Side-chain replacements in a nanobody against a Pseudomonas antitoxin

The target was a Pseudomonas protein containing an antitoxin Xre/MbcA/ParS toxin-binding domain. The site lay toward the C-terminal end of the sequence shown, where helices and loops presented hydrophobic side chains, acidic residues and exposed backbone. All structures and effects on binding described here came from computational prediction, not from laboratory tests.

Target sequence: MKKQDIRNTIDRQPSKVFFDALAVWPDSVAATDLINRRLEVSFYHDLALLFGLTSKSLFALLGIPASAQRRWAKSGQLTVGESDYAYRQALAMRDALALFEGDKEGTITWLNQPNRALDQVPPVSLLSTFAGMGILEALIWKIENGVNL

Starting nanobody: QVQLVESGGGSVQAGGSLRLSCAASGSTSSIKMVGWFRQAPGKEREGVAALVIKAYAIYYANSVKGRFTVSLDNAKNTVYLQMNSLKPEDTALYYCAAGERRRVSGLRPSLFDYWGQGTQVTVSA

Computed backbone of the complex, before any changes:
């Protein structure tokens, strides 16, 4: 089969660049270098692919402003600040996906449901701030390590 | 091993309510999810609802959404199924199930490792 035909007959996969970025230790100088070089908008498209979502659905899920989406459509690139958020969001979402052993639909359902461990706040609403992402990361760690909530 | 014991089944007229209980005992520390299944005579066992413990992710079959509610009482190691607005089509043997994995998409029986003996629910017209 041609290379293009192979891609047409299997589900689209996130790029190697995307997975390489996620493999970087988040508290390392390498992570800071990655963020300062600015992520491409394709990073969000790859994150959508990881969850079996369209980019439109992912942006709606994360509450990404329409103005940012229009700017990215023209420039192809996030700002440094936007790259910082996108990288951290992707790590948290990957950790949520791992919590559910790769169950994309189950993970998205969990992210959108009000959660009693979060005073009925849905986990997805915590992805909009660094403080919220810290809370969500800690929650995932507690669930994985058997800590009662 | 984990043992699951259902209770609360019975007969009710259409539009009525029942609350099923499932008490878990034994070595329950590895259990990561609980769920409810049902089987009508001559049919395959089908998923009704599931709950991922601690994460509180809750999943329902489309046929029961808005009518059934699953819940957990950790202190009693007991999972409940509140069934409201019951229909004759809900008539079945209801099973409690427990699993050691956090995969619940499709509510497939193969995702669950432990099963109760079932409690009968009969809904008359």
């Amino acid at each position: 089969m041609k290379k293009q035909d192979i891609r047409n007959t299997i589900d689209r996969q996130p790029s190697k660049v995307f997975f390489d970025a996620l493999a970087v230790w988040p508290d390392s100088v390498a992570a800071t270098d990655l963020i300062n070089r600015r992520l491409e908008v394709s990073f969000y498209h790859d994150l959508a692919l990881l969850f079996g979502l369209t980019s439109k659905s992912l942006f709606a899920l994360l509450g990404i402003p329409a103005s940012a989406q229009r700017r990215w459509a023209k420039s192809g690139q996030l700002t440094v600040g936007e790259s910082d958020y996108a990288y951290r969001q992707a790590l948290a979402m990957r950790d949520a996906l791992a919590l559910f052993e790769g169950d994309k639909e189950g993970t998205i359902t969990w992210l959108n449901q009000p959660n009693r461990a979060l005073d009925q706040v849905p986990p997805v609403s915590l992805l909009s701030t660094f403080a919220g992402m810290g809370i969500l990361e800690a929650l995932i760690w507690k669930i994985e390590n058997g800590v009662n909530l | 091993q984990v043992q699951l014991v259902e209770s609360g089944g019975g007969s009710v007229q259409a539009g009525g309510s029942l609350r099923l209980s499932c008490a878990a005992s034994g070595s329950t520390s590895s259990i990561k999810m609980v769920g409810w299944f049902r089987q009508a005579p001559g049919k395959e066992r089908e998923g009704v609802a599931a709950l991922v413990i601690k994460a509180y992710a809750i999943y329902y079959a489309n046929s029961v959404k808005g009518r059934f509610t699953v819940s957990l009482d950790n202190a009693k190691n007991t999972v409940y199924l509140q069934m409201n607005s019951l229909k004759p089509e809900d008539t079945a043997l209801y099973y409690c199930a427990a699993g050691e994995r956090r995969r619940v998409s499709g509510l497939r029986p193969s995702l669950f490792d432990y099963w109760g003996q079932g409690t009968q629910v009969t809904v008359s017209a």

Residues are numbered sequentially along each chain, not by an antibody scheme. In the starting model, the nanobody's CDR2 loop lay against target F100, W110 and the stretch from Q113 to R116, while CDR3 ran along target L99 to D103. Replacements always refer to the nanobody, and each design was built on the best design so far and compared with it.

The first design combined A55L and Y56H in CDR2 with R102Y in CDR3, and the predicted binding verdict was strongly unfavorable. A55 had rested on target W110, Y56 on target R116, and R102 had hydrogen-bonded to the backbone of target L99 and I143. The variant could not be placed reliably, so its contacts were unknown and no single replacement could be blamed.

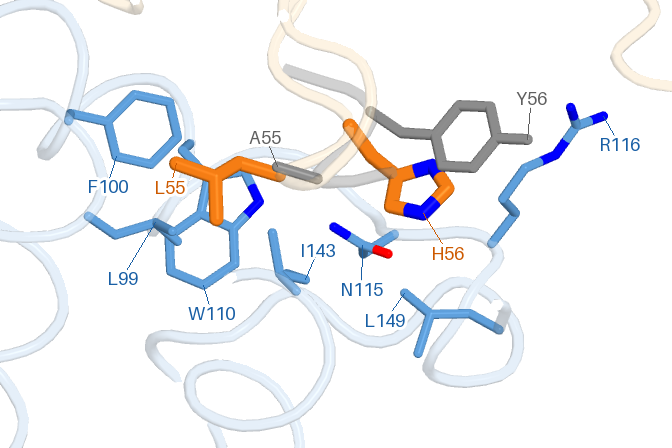
A55L and Y56H laid onto the earlier pose near target W110, N115 and R116, with old side chains gray, new ones orange and target residues blue. Dashes in these pictures mark polar contacts in a single prediction; only those that persist from model to model count as bonds in the text.

The computed outcome of S105T, in CDR3, was a less stable complex. Serine had hydrogen-bonded to target D103 through both its backbone and its hydroxyl, and threonine did the same. The contacts therefore did not explain the loss, although the added methyl group may have been awkward to accommodate.

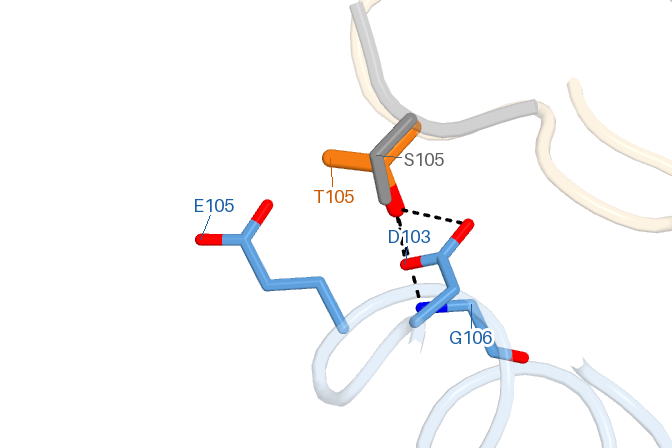
S105T beside target D103, E105 and G106.

With R103Y, there was reason to expect stronger binding. Arginine had lain against target E101 and hydrogen-bonded to its backbone, whereas tyrosine settled against target G102 and D103. Elsewhere, nanobody K54 lost its contact with target I143. Glycine leaves the backbone exposed, and a flat ring may have covered that surface better than a flexible chain. This became the best design so far.

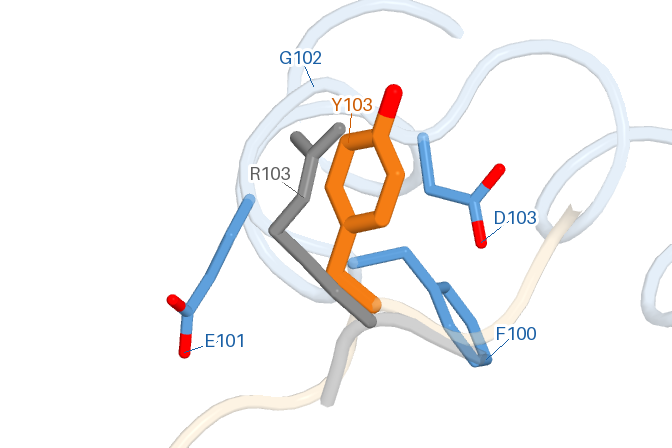
R103Y beside target E101, G102 and D103.

For R102M, Y103K and S110E together, all in CDR3, the predicted verdict was unfavorable. Methionine preserved the contacts with target L99 and F100 but lost arginine's hydrogen bond to the backbone of target I143. Lysine touched target D103 but no longer G102, and nanobody position 110 had no lasting contact before or after. Either lost interaction could have mattered, as could the new negative charge near an acidic site.

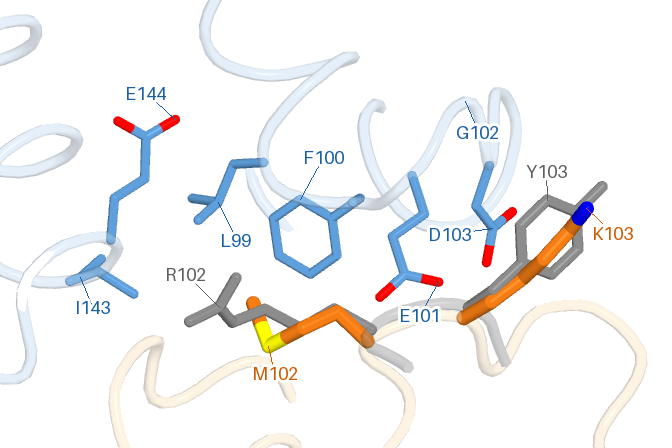
R102M and Y103K near target L99, F100, G102, D103 and I143.

R102I alone was predicted to destabilize the complex severely, and the model found no dependable binding arrangement. Arginine had laid its long chain across target L99 and F100 while reaching the backbone of I143. Isoleucine is shorter, branches close to the backbone and has no side-chain hydrogen-bond donor, so hydrophobic character alone seemed insufficient here.

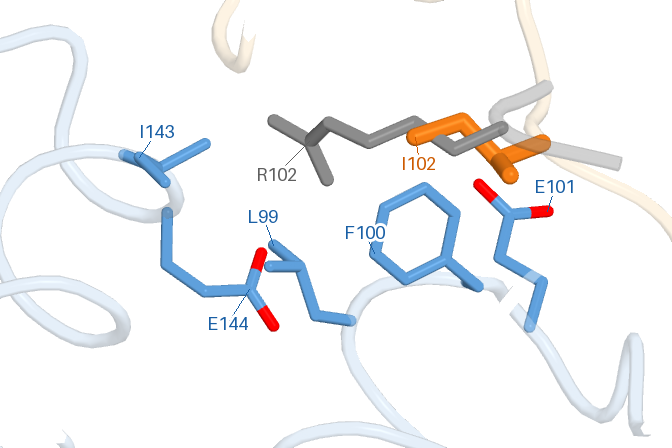
R102I laid onto the earlier pose near target L99, F100 and I143.

The next design carried A57T, I58Q and S105N, and much weaker binding was expected. A57 had sat against target F100 and W110, the backbone of I58 had bonded to target Q113, and S105 had held target D103. The new complex was too uncertain to interpret. Threonine might have crowded the aromatic pair, but its effect could not be separated from the others.

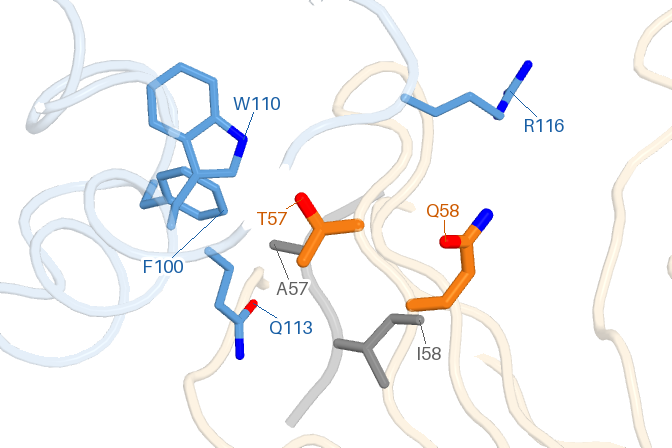
A57T and I58Q near target F100, W110 and Q113.

Looking at S105D, the computed verdict was strongly unfavorable, with no trustworthy placement of the nanobody. Serine's hydroxyl could donate a hydrogen bond to target D103. Aspartate normally cannot, and it would bring a negative charge close to target D103 and E105, making repulsion a plausible cause.

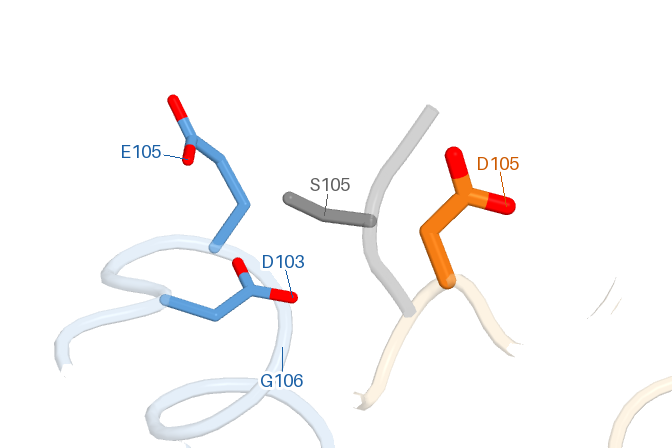
S105D beside target D103 and E105.

The modelled outcome of I58L, Y59L and R102A was a far less stable complex, whose geometry remained unresolved. Y59 had covered target G106 and T109 and hydrogen-bonded to the G106 backbone. Leucine lacked its ring and hydroxyl, while alanine at 102 removed nearly all of arginine's reach. I58 had bonded through its backbone, which leucine could in principle still do. The individual costs were unknown.

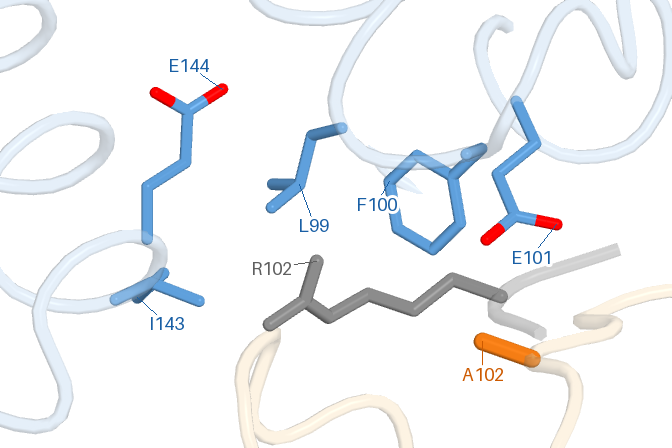
R102A near target L99, F100 and I143.

There was reason to expect that R102Q weakened binding. Glutamine still touched target F100, kept the backbone hydrogen bond to target E101 and formed one to the backbone of L99. However, it no longer nestled against L99 or reached I143. A polar tip apparently recovered only part of what arginine's length and charge supplied.

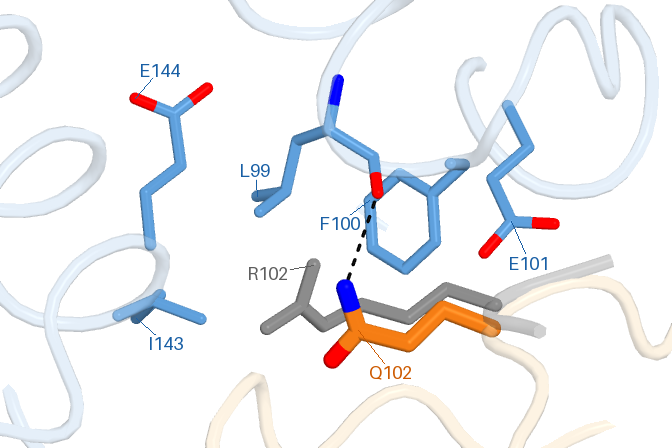
R102Q among target L99, F100, E101 and I143.

For Y56F, Y59F and S105N, the predicted binding verdict was strongly unfavorable. F56 spread across target N115, R116 and A117 but lacked the hydrogen bond that Y56 made to R116 in the best design so far. F59 stayed against target G106 and T109 without bonding to the G106 backbone, and N105 held target D103 only through its backbone. Nanobody Y103 gained a contact with target E101. Losing the hydroxyl bonds probably outweighed the added contacts, though they need not have mattered equally.

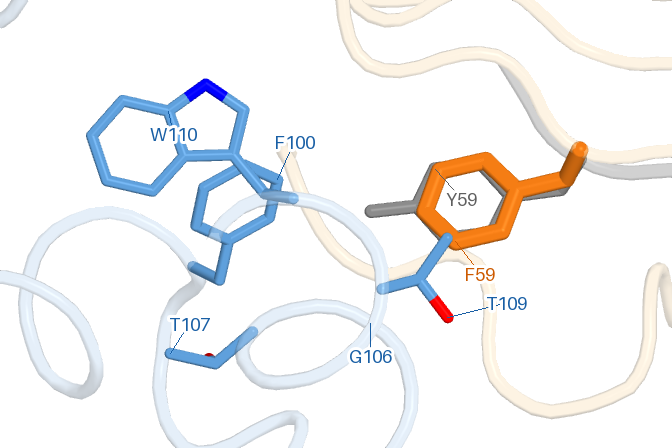
Y59F beside target G106, T109 and W110.

V104D, in CDR3, was computed to destabilize the complex greatly, leaving no credible bound model. Valine had engaged target D103 through a backbone hydrogen bond, which might suggest that its side chain was free to vary. Aspartate, however, could have repelled that acidic neighbor or changed the loop shape needed for the bond.

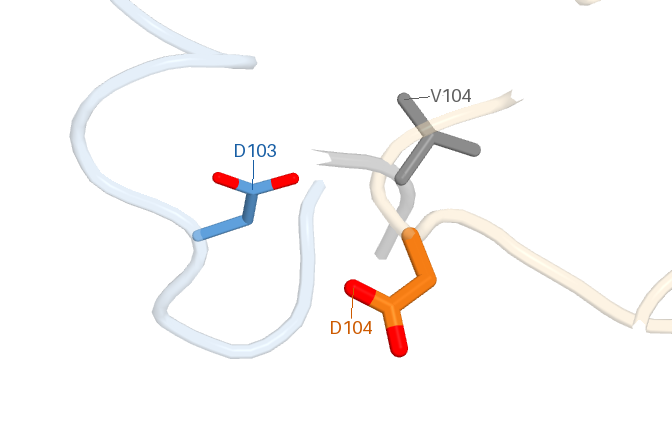
V104D beside target D103.

Y56W was expected to strengthen binding. Tryptophan gave up tyrosine's hydrogen bond to target R116 but remained against that side chain, so the bond was evidently dispensable in this setting. A broad, electron-rich indole is a good partner for arginine and may have provided better stacking. W56 joined Y103 in the best design so far.

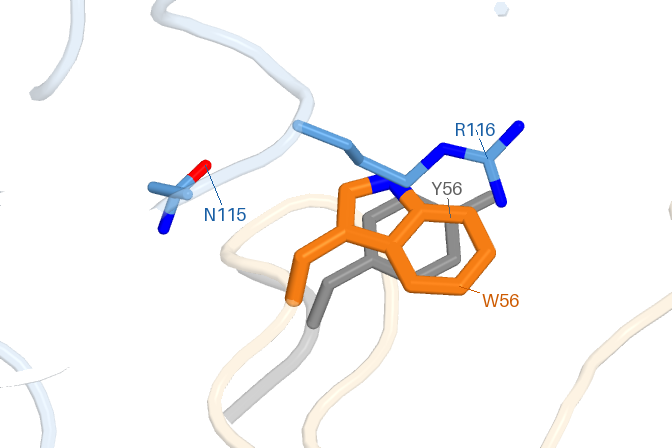
Y56W beside target N115 and R116.

Looking at Y59W, the predicted verdict was unfavorable. Tryptophan retained the contacts with target G106 and T109 and also reached F100, but lost the hydrogen bond to the G106 backbone. At this position, tyrosine's hydroxyl seemed to be worth more than extra aromatic surface.

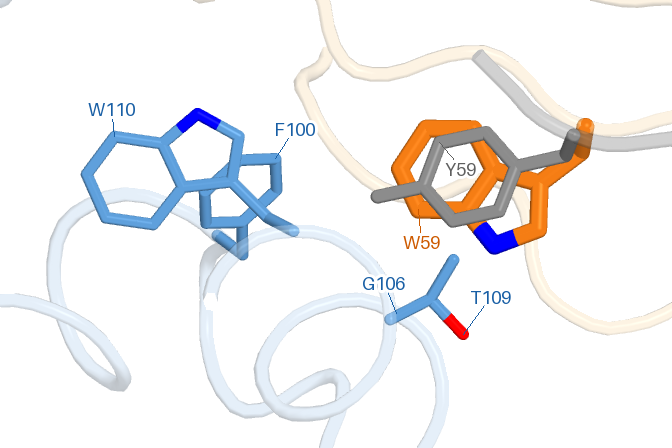
Y59W among target F100, G106 and T109.

The computed outcome of K54R, in CDR2, was essentially unchanged stability. In the best design so far, lysine touched target I143 and hydrogen-bonded to the backbone of G146 and V147. Arginine simply rested against G146. The similar result despite the lost bonds suggested that they contributed little, perhaps because water competed for them. The replacement was not retained in this round.

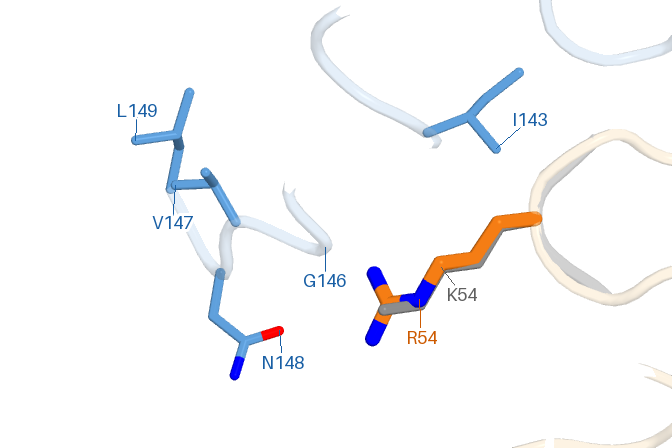
K54R near target I143, G146 and V147.

There was reason to expect that A57G made binding stronger. Alanine had pressed against target F100 and W110, whereas glycine only grazed target W110 and Q113. The contacts offered no direct explanation, but removing the methyl group may have relieved crowding or let CDR2 adopt a more comfortable backbone shape. G57 was carried into the best design so far.

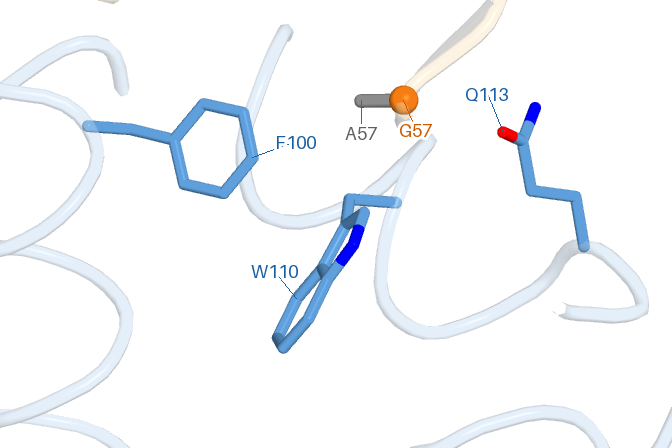
A57G near target F100, W110 and Q113.

When S105T was tried on this updated design, the predicted verdict was strongly unfavorable. Serine now hydrogen-bonded to target E105 as well as D103, and the threonine variant could not be positioned with any certainty. Together with the earlier threonine result, this suggested little tolerance for branching at this position, even with the hydroxyl preserved.

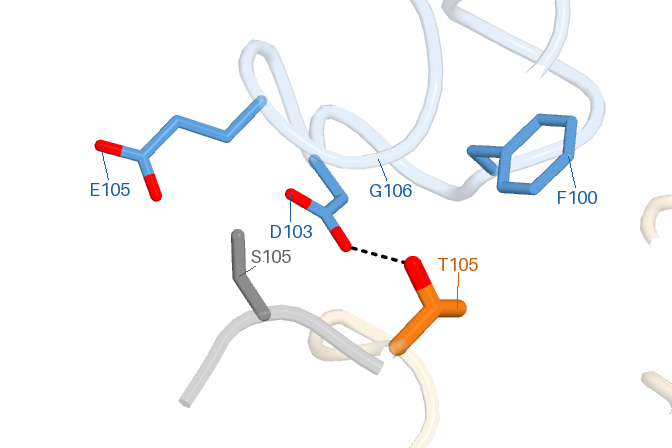
S105T beside target D103, E105 and G106.

The modelled outcome of M33K in CDR1, with K54R and I58Y in CDR2, was a more stable complex. Neither methionine nor lysine at 33 made a persistent target contact. K54 had by then only skimmed the target's C-terminal end, while R54 lay against target G146. Y58 preserved the backbone hydrogen bond to target Q113, and nanobody S105 gained close contact with target E105. Added positive charge may have suited the acidic site, but no replacement could be credited individually, and K54R alone had earlier been neutral. All three were kept.

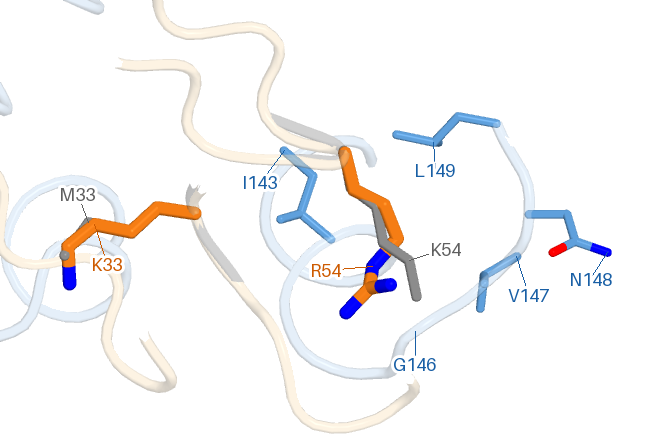
K54R and M33K, with target I143, G146 and V147.

That design was the best overall, carrying M33K, K54R, Y56W, A57G, I58Y and R103Y. It was predicted to bind far better than the starting nanobody, and its interface was modelled with confidence.

Final nanobody: QVQLVESGGGSVQAGGSLRLSCAASGSTSSIKKVGWFRQAPGKEREGVAALVIRAWGYYYANSVKGRFTVSLDNAKNTVYLQMNSLKPEDTALYYCAAGERRYVSGLRPSLFDYWGQGTQVTVSA

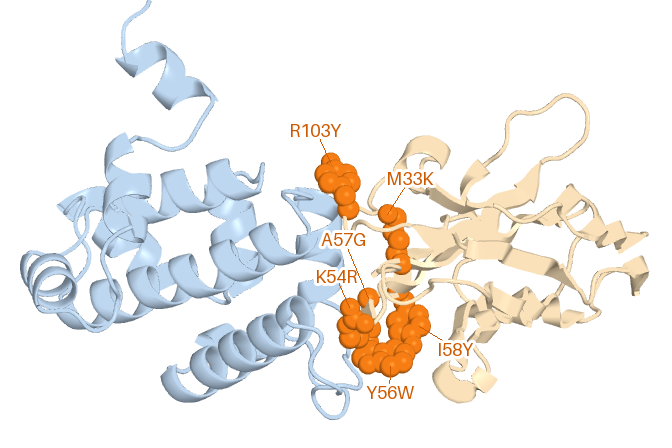
The whole final complex, with the target pale blue, the nanobody pale orange and side chains that differ from the start as orange spheres.

For this target, the predictions favored a CDR3 that followed the stretch from target L99 to E105. Nanobody position 102 did best with arginine, long enough to cross target L99 and F100 and bond to the backbone of I143. Position 103 favored a tyrosine ring over target G102 and D103, and position 105 a small, unbranched serine bonding to D103. R101 formed a salt bridge with target E101, and V104 a backbone bond to D103, although R101 was never varied.

In CDR2, the predictions favored tryptophan at 56 against target R116, glycine at 57 near target W110, and tyrosine at 59 with its hydroxyl on the G106 backbone. Position 54 accepted lysine or arginine. V52 against target F100, and the backbone bonds from A55 and position 58 to target W110, N115 and Q113, completed the interface, but their importance was not tested in isolation. The changes to avoid, by these predictions, were negative charge at 104 or 105, branching at 105, shorter uncharged side chains at 102, and trading the hydroxyl at 59 for a larger ring.